# Sequence variants of a helical minibinder against a DUF7709 domain-containing protein

The only tryptophan in the target sequence, from a DUF7709 domain-containing protein, lay in a helix at the site examined here, among aliphatic, aromatic and charged neighbours. A 63-residue minibinder of three helices was modelled against this surface.

Target sequence: MTFKSNNPELAQANQKVVAEGEYLPEVQLKDGSRVQTGTVATMLVNIQRYNAGERGGVEQELQLAIPTLVKVGLFDLFQVDEWISGSNLGRRYVGLCAQAYFRDSEK

Starting binder sequence: SRALERALRRVLKERRRYLKEGDSAGMERAMDEIAEIHDKVESPLEFIIIMIALLQEWLEENN

The predicted pose of the binder on its target:
Amino acid sequence: MTFKSNNPELAQANQKVVAEGEYLPEVQLKDGSRVQTGTVATMLVNIQRYNAGERGGVEQELQLAIPTLVKVGLFDLFQVDEWISGSNLGRRYVGLCAQAYFRDSEK
Amino acid sequence: SRALERALRRVLKERRRYLKEGDSAGMERAMDEIAEIHDKVESPLEFIIIMIALLQEWLEENN
């Protein structure tokens, strides 16, 4: 297993949350897989952009993050239905993307 | 920073308590606090690393 991201589009999206020339480290999960560490911060930034009215690329970046967010346990701590039922539009969008992800993967 | 880790750990610990109590507003409050901490961090990279570590601790405790 390498320290490289296994999703280059996600790594590129996450680059925006760190200084130019920095690469986000990967962390090894307990199942042995490696994930890009910037995904939670990128999600928080993109939720803010979504709430400000941005769409298109912001939506795509949020969708790209979902598999990594699932692997790191975000939706085990904050259940998908809670994201969807709230009043924050960007958080609702994340929840809808996660819901679709779980339906497609059945896990 | 140890102060950053402490703040994030406190938020997640409170979220665990809210989850146990079935308080749906607890999710929104915890996410608001996490976002506020992220907005104020001196080092976004440090925030990222700490968040992943804390989430992994949560998964280990609930396996």
């Amino acid at each position: 297993m390498t320290f490289k991201s296994n999703n280059p589009e996600l790594a590129q999206a996450n680059q925006k949350v760190v200084a130019e020339g920095e690469y986000l480290p990967e962390v090894q999960l307990k199942d042995g897989s490696r994930v890009q560490t910037g995904t939670v911060a990128t999600m928080l930034v993109n939720i803010q952009r979504y709430n400000a009215g941005e769409r298109g690329g912001v939506e795509q970046e949020l969708q790209l993050a979902i598999p990594t967010l699932v692997k790191v346990g975000l939706f085990d701590l904050f259940q998908v239905d809670e994201w969807i039922s709230g009043s924050n539009l960007g958080r609702r969008y994340v929840g809808l993307c996660a819901q679709a992800y779980f339906r497609d993967s059945e896990k | 920073s140890r102060a950053l880790e402490r703040a994030l750990r406190r938020v997640l610990k409170e979220r665990r308590r809210y989850l146990k109590e079935g308080d749906s507003a607890g999710m929104e409050r915890a996410m608001d606090e996490i976002a506020e901490i992220h907005d104020k961090v001196e080092s976004p990279l440090e925030f990222i690393i700490i968040m992943i570590a804390l989430l992994q601790e949560w998964l280990e405790e609930n396996n």

All complex structures and all effects on binding were computed, and none was measured. Each candidate was made from the best design so far and compared with it.

## A35S

Ala35, in helix 2 of the binder, only grazed target Leu44. Predicted binding after A35S was essentially unchanged, and the mutation was not kept. The serine made glancing contact with target Leu44 and Arg91, and its hydroxyl apparently found no useful partner.

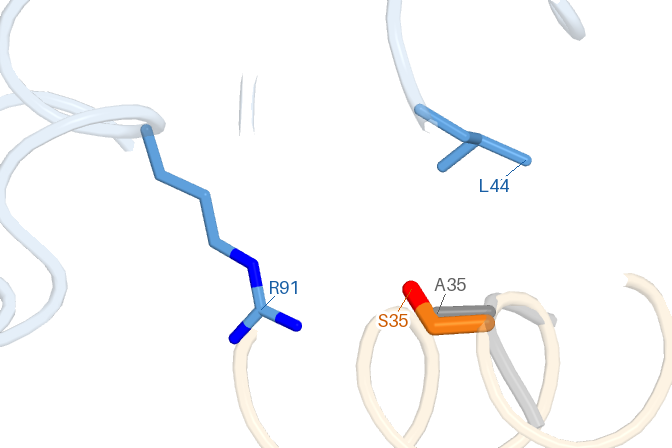
A35S beside target Leu44 and Arg91, with the old side chain in gray, the new one in orange and target residues in blue. These views use one predicted model apiece and draw its polar contacts as dashes; the text goes by what most predictions agree on, which may be fewer bonds.

## I48L

Binder Ile48, in helix 3, rested against target Thr37, Gly38 and Ala41. The I48L variant's engagement with the target was predicted to weaken, so isoleucine stayed. The complex could not be modelled reliably. Because the two side chains are isomers, the loss suggested a sensitivity to shape where this target helix begins.

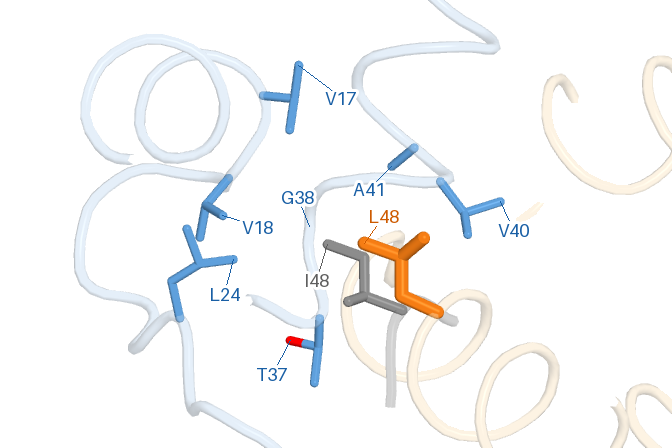
I48L with target Val17, Val18, Leu24, Thr37, Gly38, Val40 and Ala41.

## D32P and E60S

In the binder, Asp32 of helix 2 formed a salt bridge with target Arg91, and Glu60 of helix 3 lay against target Lys30. The candidate combining D32P and E60S was predicted to be a worse binder than the best design so far and was dropped. No dependable binding arrangement emerged. Proline cannot form the salt bridge and tends to distort helices, but its effect was not separated from that of E60S.

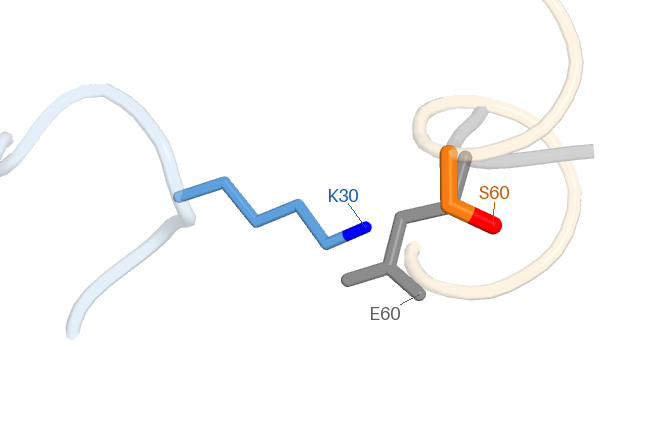
E60S beside target Lys30.

## R15L and Q56L

Arg15, in binder helix 1, contacted target Leu77 and Phe78, hydrogen-bonded to the Leu77 backbone and paired with Glu82. Gln56, in binder helix 3, touched target Leu29 and hydrogen-bonded to the Val72 backbone. Against the best design so far, R15L with Q56L lost on predicted binding and was set aside. The binder's placement was uncertain. Leucine side chains cannot supply these polar interactions, although either mutation could have caused the loss.

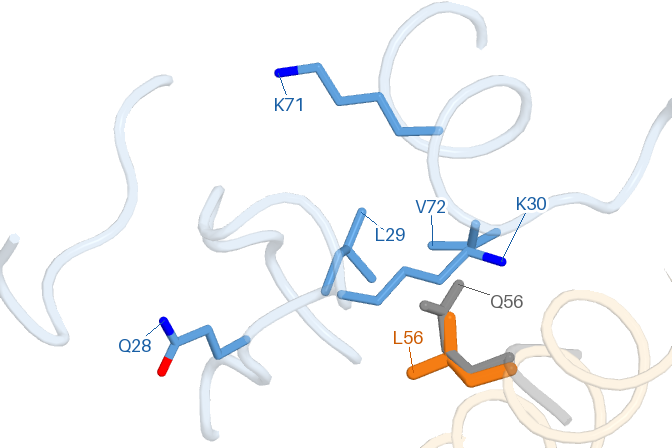
Q56L, superimposed on the earlier design's pose, with target Gln28, Leu29, Lys30, Lys71 and Val72.

## F47I

Binder Phe47, in helix 3, covered target Ala41 and Leu44. Computed binding was reduced after F47I, and phenylalanine was retained. The prediction gave no trustworthy view of the new contacts. A shorter, β-branched side chain may have covered this nonpolar patch less well than the aromatic ring.

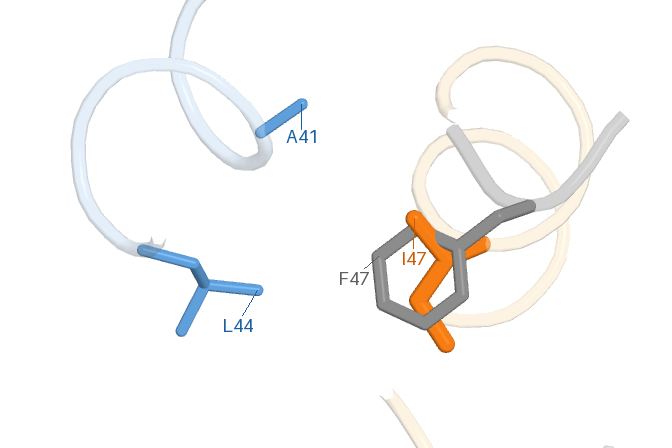
F47I beside target Ala41 and Leu44.

## I48S

I48S replaced the helix 3 isoleucine that lay against target Thr37, Gly38 and Ala41. Modelled engagement with the target strengthened greatly, and this candidate became the best design so far.

Binder Ser48 hydrogen-bonded to the backbone of target Thr37, Val40 and Ala41 while staying against Gly38. The first turn of a helix exposes backbone groups that lack their usual partners, and a small hydroxyl-bearing side chain probably satisfied them as neither isoleucine nor leucine could. Nearby, binder Leu45 and Ile49 gained contact with target Thr37, and Ile49 lost contact with target Pro25.

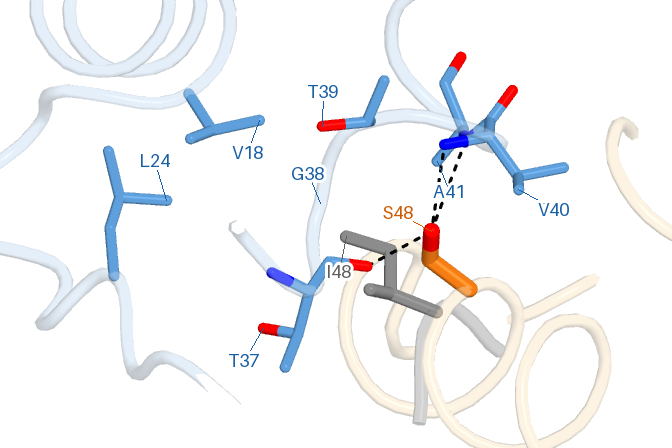
I48S with target Val18, Leu24 and the segment from Thr37 to Ala41.

## L12V and R15A

Binder Leu12 and Arg15, both in helix 1, contacted target Leu77 and Phe78, and the arginine also bonded to the Leu77 backbone and paired with Glu82. With L12V and R15A, the candidate was predicted to be a far better binder than the best design so far. Both were carried forward alongside I48S.

Val12 only brushed target Leu77, whereas Ala15 still met Leu77 and Phe78. In binder helix 2, Ser24 and Glu28 gained hydrogen bonds to target Glu82 and Ser87, respectively, and Met31 reached Glu82. Binder Met27 lost contact with target Trp83, as did binder Ala30 with Phe78. Smaller side chains on helix 1 may have let helix 2 settle more favorably, outweighing the lost salt bridge, but neither mutation was tested alone.

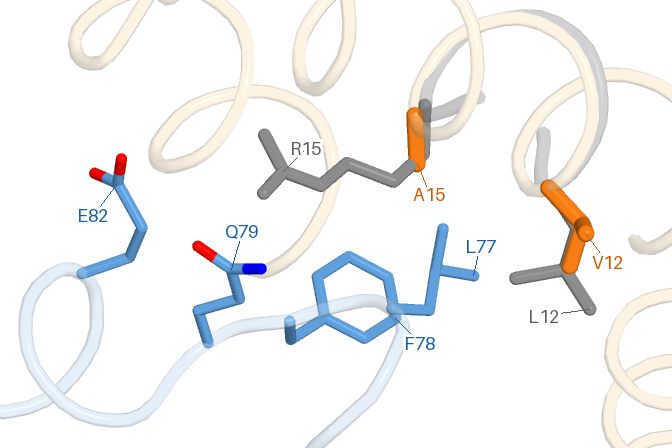
L12V and R15A with target Leu77, Phe78, Gln79 and Glu82.

## D32F

Binder Asp32, in helix 2, paired its charge with target Arg91. Against the best design so far, D32F lost on computed binding and was not adopted. The ring scarcely reached Arg91, and hydrogen bonds disappeared between the binder's Met31 backbone and Arg91 and between binder Glu28 and target Ser87. The carboxylate probably helped to hold the arginine and the surrounding polar contacts in place.

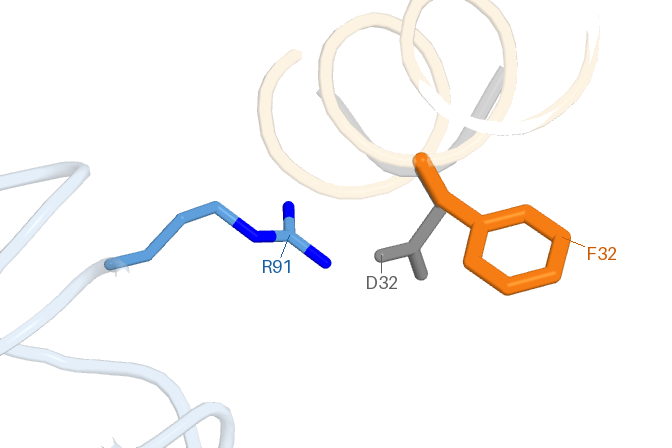
D32F beside target Arg91.

## L19M

Leu19, in binder helix 1, leaned on target Leu77 and Gln79. Predicted binding was about the same after L19M, so leucine remained. Methionine met the same residues, suggesting that either of these similarly sized nonpolar side chains served here.

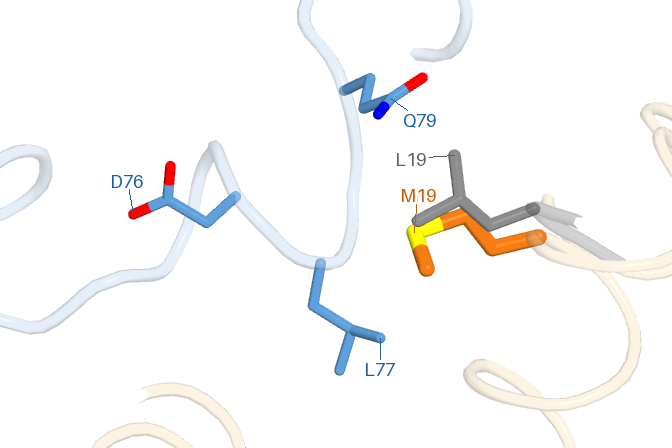
L19M with target Asp76, Leu77 and Gln79.

## L55A

Binder Leu55, in helix 3, sat among target Val72, Gly73, Leu74 and Leu77. The L55A variant's engagement was expected to weaken, and it was discarded. Alanine kept only the Gly73 contact. Binder Ala15 and Leu19 also lost touch with target Leu77, although binder Glu28 gained contact with target Gly86. The leucine's bulk appeared to support a hydrophobic cluster joining helices 1 and 3 to the target.

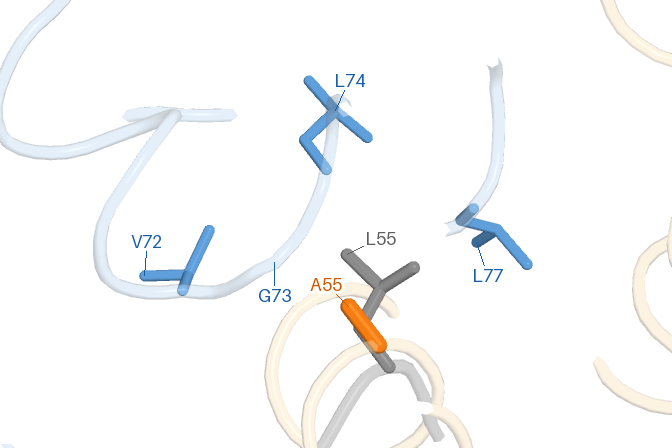
L55A with target Val72, Gly73, Leu74 and Leu77.

## M27K

Met27, in binder helix 2, lay against target Phe78 and Glu82. The M27K variant was modelled as a worse binder than the best design so far and was not kept. This was despite lysine preserving both contacts and adding a salt bridge to Glu82 and a hydrogen bond to the target's Leu77 backbone. Binder Glu28 lost its bond to the target's Ser87 backbone, and binder Met31 lost contact with Glu82. Those losses, or the cost of partly burying a charge beside Phe78, may have outweighed the gains.

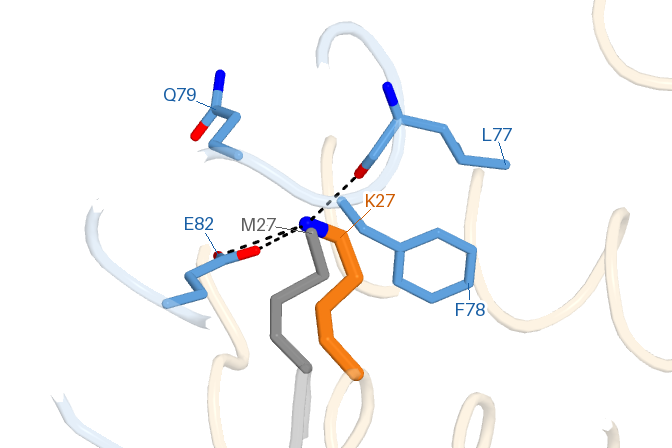
M27K with target Leu77, Phe78, Gln79 and Glu82.

## I49A

Binder Ile49, in helix 3, by now made only marginal contact with target Thr37. I49A won on predicted binding, and this candidate became the best design so far. Alanine likewise only skimmed Thr37, while binder Ile52 gained contact with target Val27. Removing bulk may have eased the seating of helix 3, but the contacts at position 49 did not themselves explain the gain.

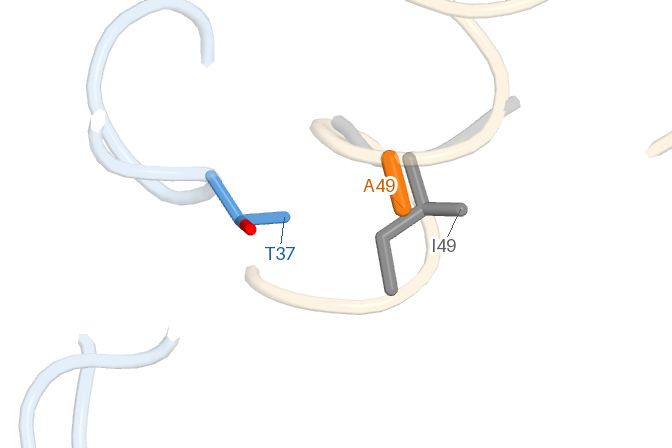
I49A beside target Thr37.

## Q56M

Gln56, in binder helix 3, lay along target Leu29 and Lys30 and hydrogen-bonded to the backbone of Lys30, Lys71 and Val72. Computed binding fell after Q56M, so glutamine stayed. Methionine touched Leu29 and Val72 without those bonds. Binder Ile52 and Leu55 lost contact with target Val27 and Gly73, respectively, although binder Ser48 gained a bond to the target's Gly38 backbone. The amide probably bridged separate stretches of backbone in a way that a nonpolar side chain could not.

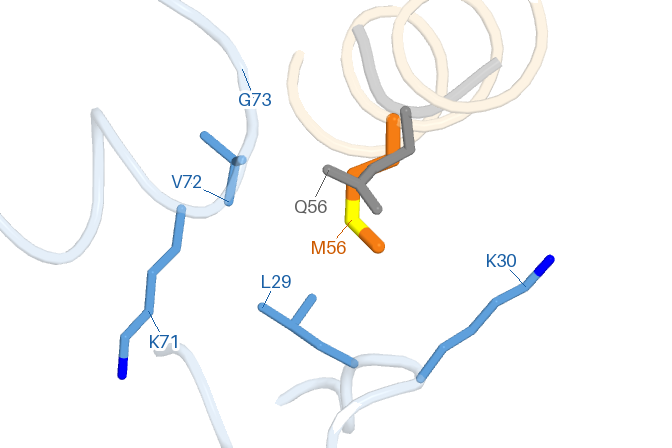
Q56M with target Leu29, Lys30, Lys71, Val72 and Gly73.

## E60A

Binder Glu60, near the end of helix 3, formed a salt bridge with target Lys30. The E60A variant's predicted engagement held roughly steady, and the mutation was not carried forward. Alanine still touched Lys30. The charge pair seemed to contribute little, as is common where water competes for both partners.

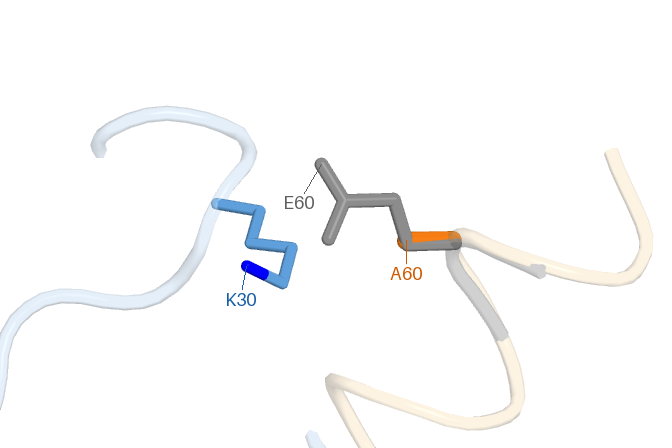
E60A beside target Lys30.

## I52Y

Ile52, in binder helix 3, fitted among target Val27, Thr37, Val40 and Val72. The I52Y variant was predicted to bind worse than the best design so far and was dropped. Tyrosine kept those neighbours, reached target Val35 and Gln36, and hydrogen-bonded to the Thr39 side chain and the backbone of Gln36, Thr37 and Thr39. Binder Leu45 gained contact with target Thr37, while binder Gln56 lost its bond to the target's Lys71 backbone. The richer contacts did not explain the decline, though crowding or burial of the hydroxyl may have carried a cost.

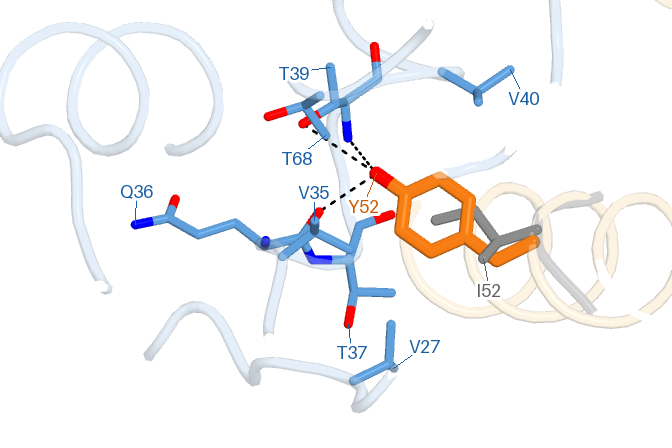
I52Y with target Val27, Val35, Gln36, Thr37, Thr39, Val40 and Thr68.

## L59G

Binder Leu59, late in helix 3, contacted target Gly73 and Asp76. Against the best design so far, L59G roughly tied on modelled binding, and leucine was retained. Glycine had no consistent partner on the target, while binder Leu45 gained contact with target Thr37. The leucine's contacts therefore appeared dispensable.

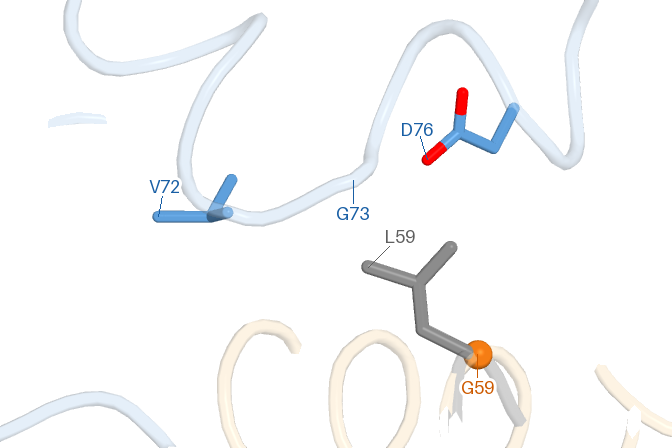
L59G with target Val72, Gly73 and Asp76.

## A15W and S48K

Binder Ala15, in helix 1, met target Leu77 and Phe78. Binder Ser48, in helix 3, sat against target Gly38 and Ala41 and bonded to the backbone of Thr37, Val40 and Ala41. Predicted binding was greatly reduced after A15W with S48K, and neither was kept. The binder could not be placed with confidence. Both mutations put large side chains where small ones had approached the target closely, so steric interference was plausible, but their shares were unresolved.

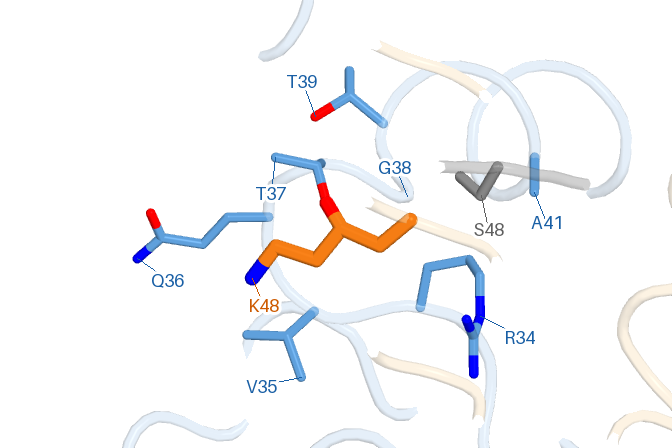
S48K with target Ala41 and the segment from Arg34 to Thr39.

## The design carrying L12V, R15A, I48S and I49A

The best design overall combined these four mutations. It was predicted to bind far better than the starting design, and its interface was modelled with confidence.

Final binder sequence: SRALERALRRVVKEARRYLKEGDSAGMERAMDEIAEIHDKVESPLEFSAIMIALLQEWLEENN

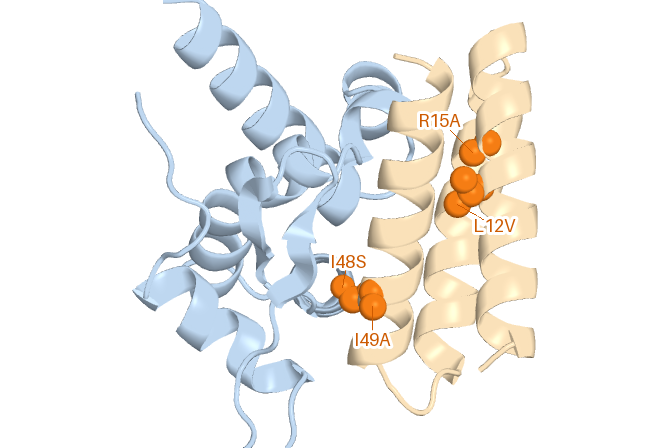
The whole final complex, with the target in pale blue, the binder in pale orange and the side chains changed by L12V, R15A, I48S and I49A as orange spheres.

The predictions favored a binder that met the target's exposed backbone with well-placed polar side chains: a small serine at position 48 for target Thr37, Val40 and Ala41, and glutamine at 56 for target Lys30, Lys71 and Val72. Aspartate was preferred at 32, opposite target Arg91. The favored nonpolar contacts placed binder Phe47 against target Leu44, Ile52 among the target's valines, Leu55 against target Val72 and Leu77, and Met27 against target Phe78. Binder Met31 covered target Trp83 but was never varied.

Smaller side chains were favored at binder position 49 and, as a pair, at 12 and 15, whereas positions 19, 35, 59 and 60 tolerated the single mutations tried. The predictions argued against bulk at 48, tyrosine at 52, lysine at 27, smaller residues at 47 or 55, and nonpolar replacements at 32 or 56.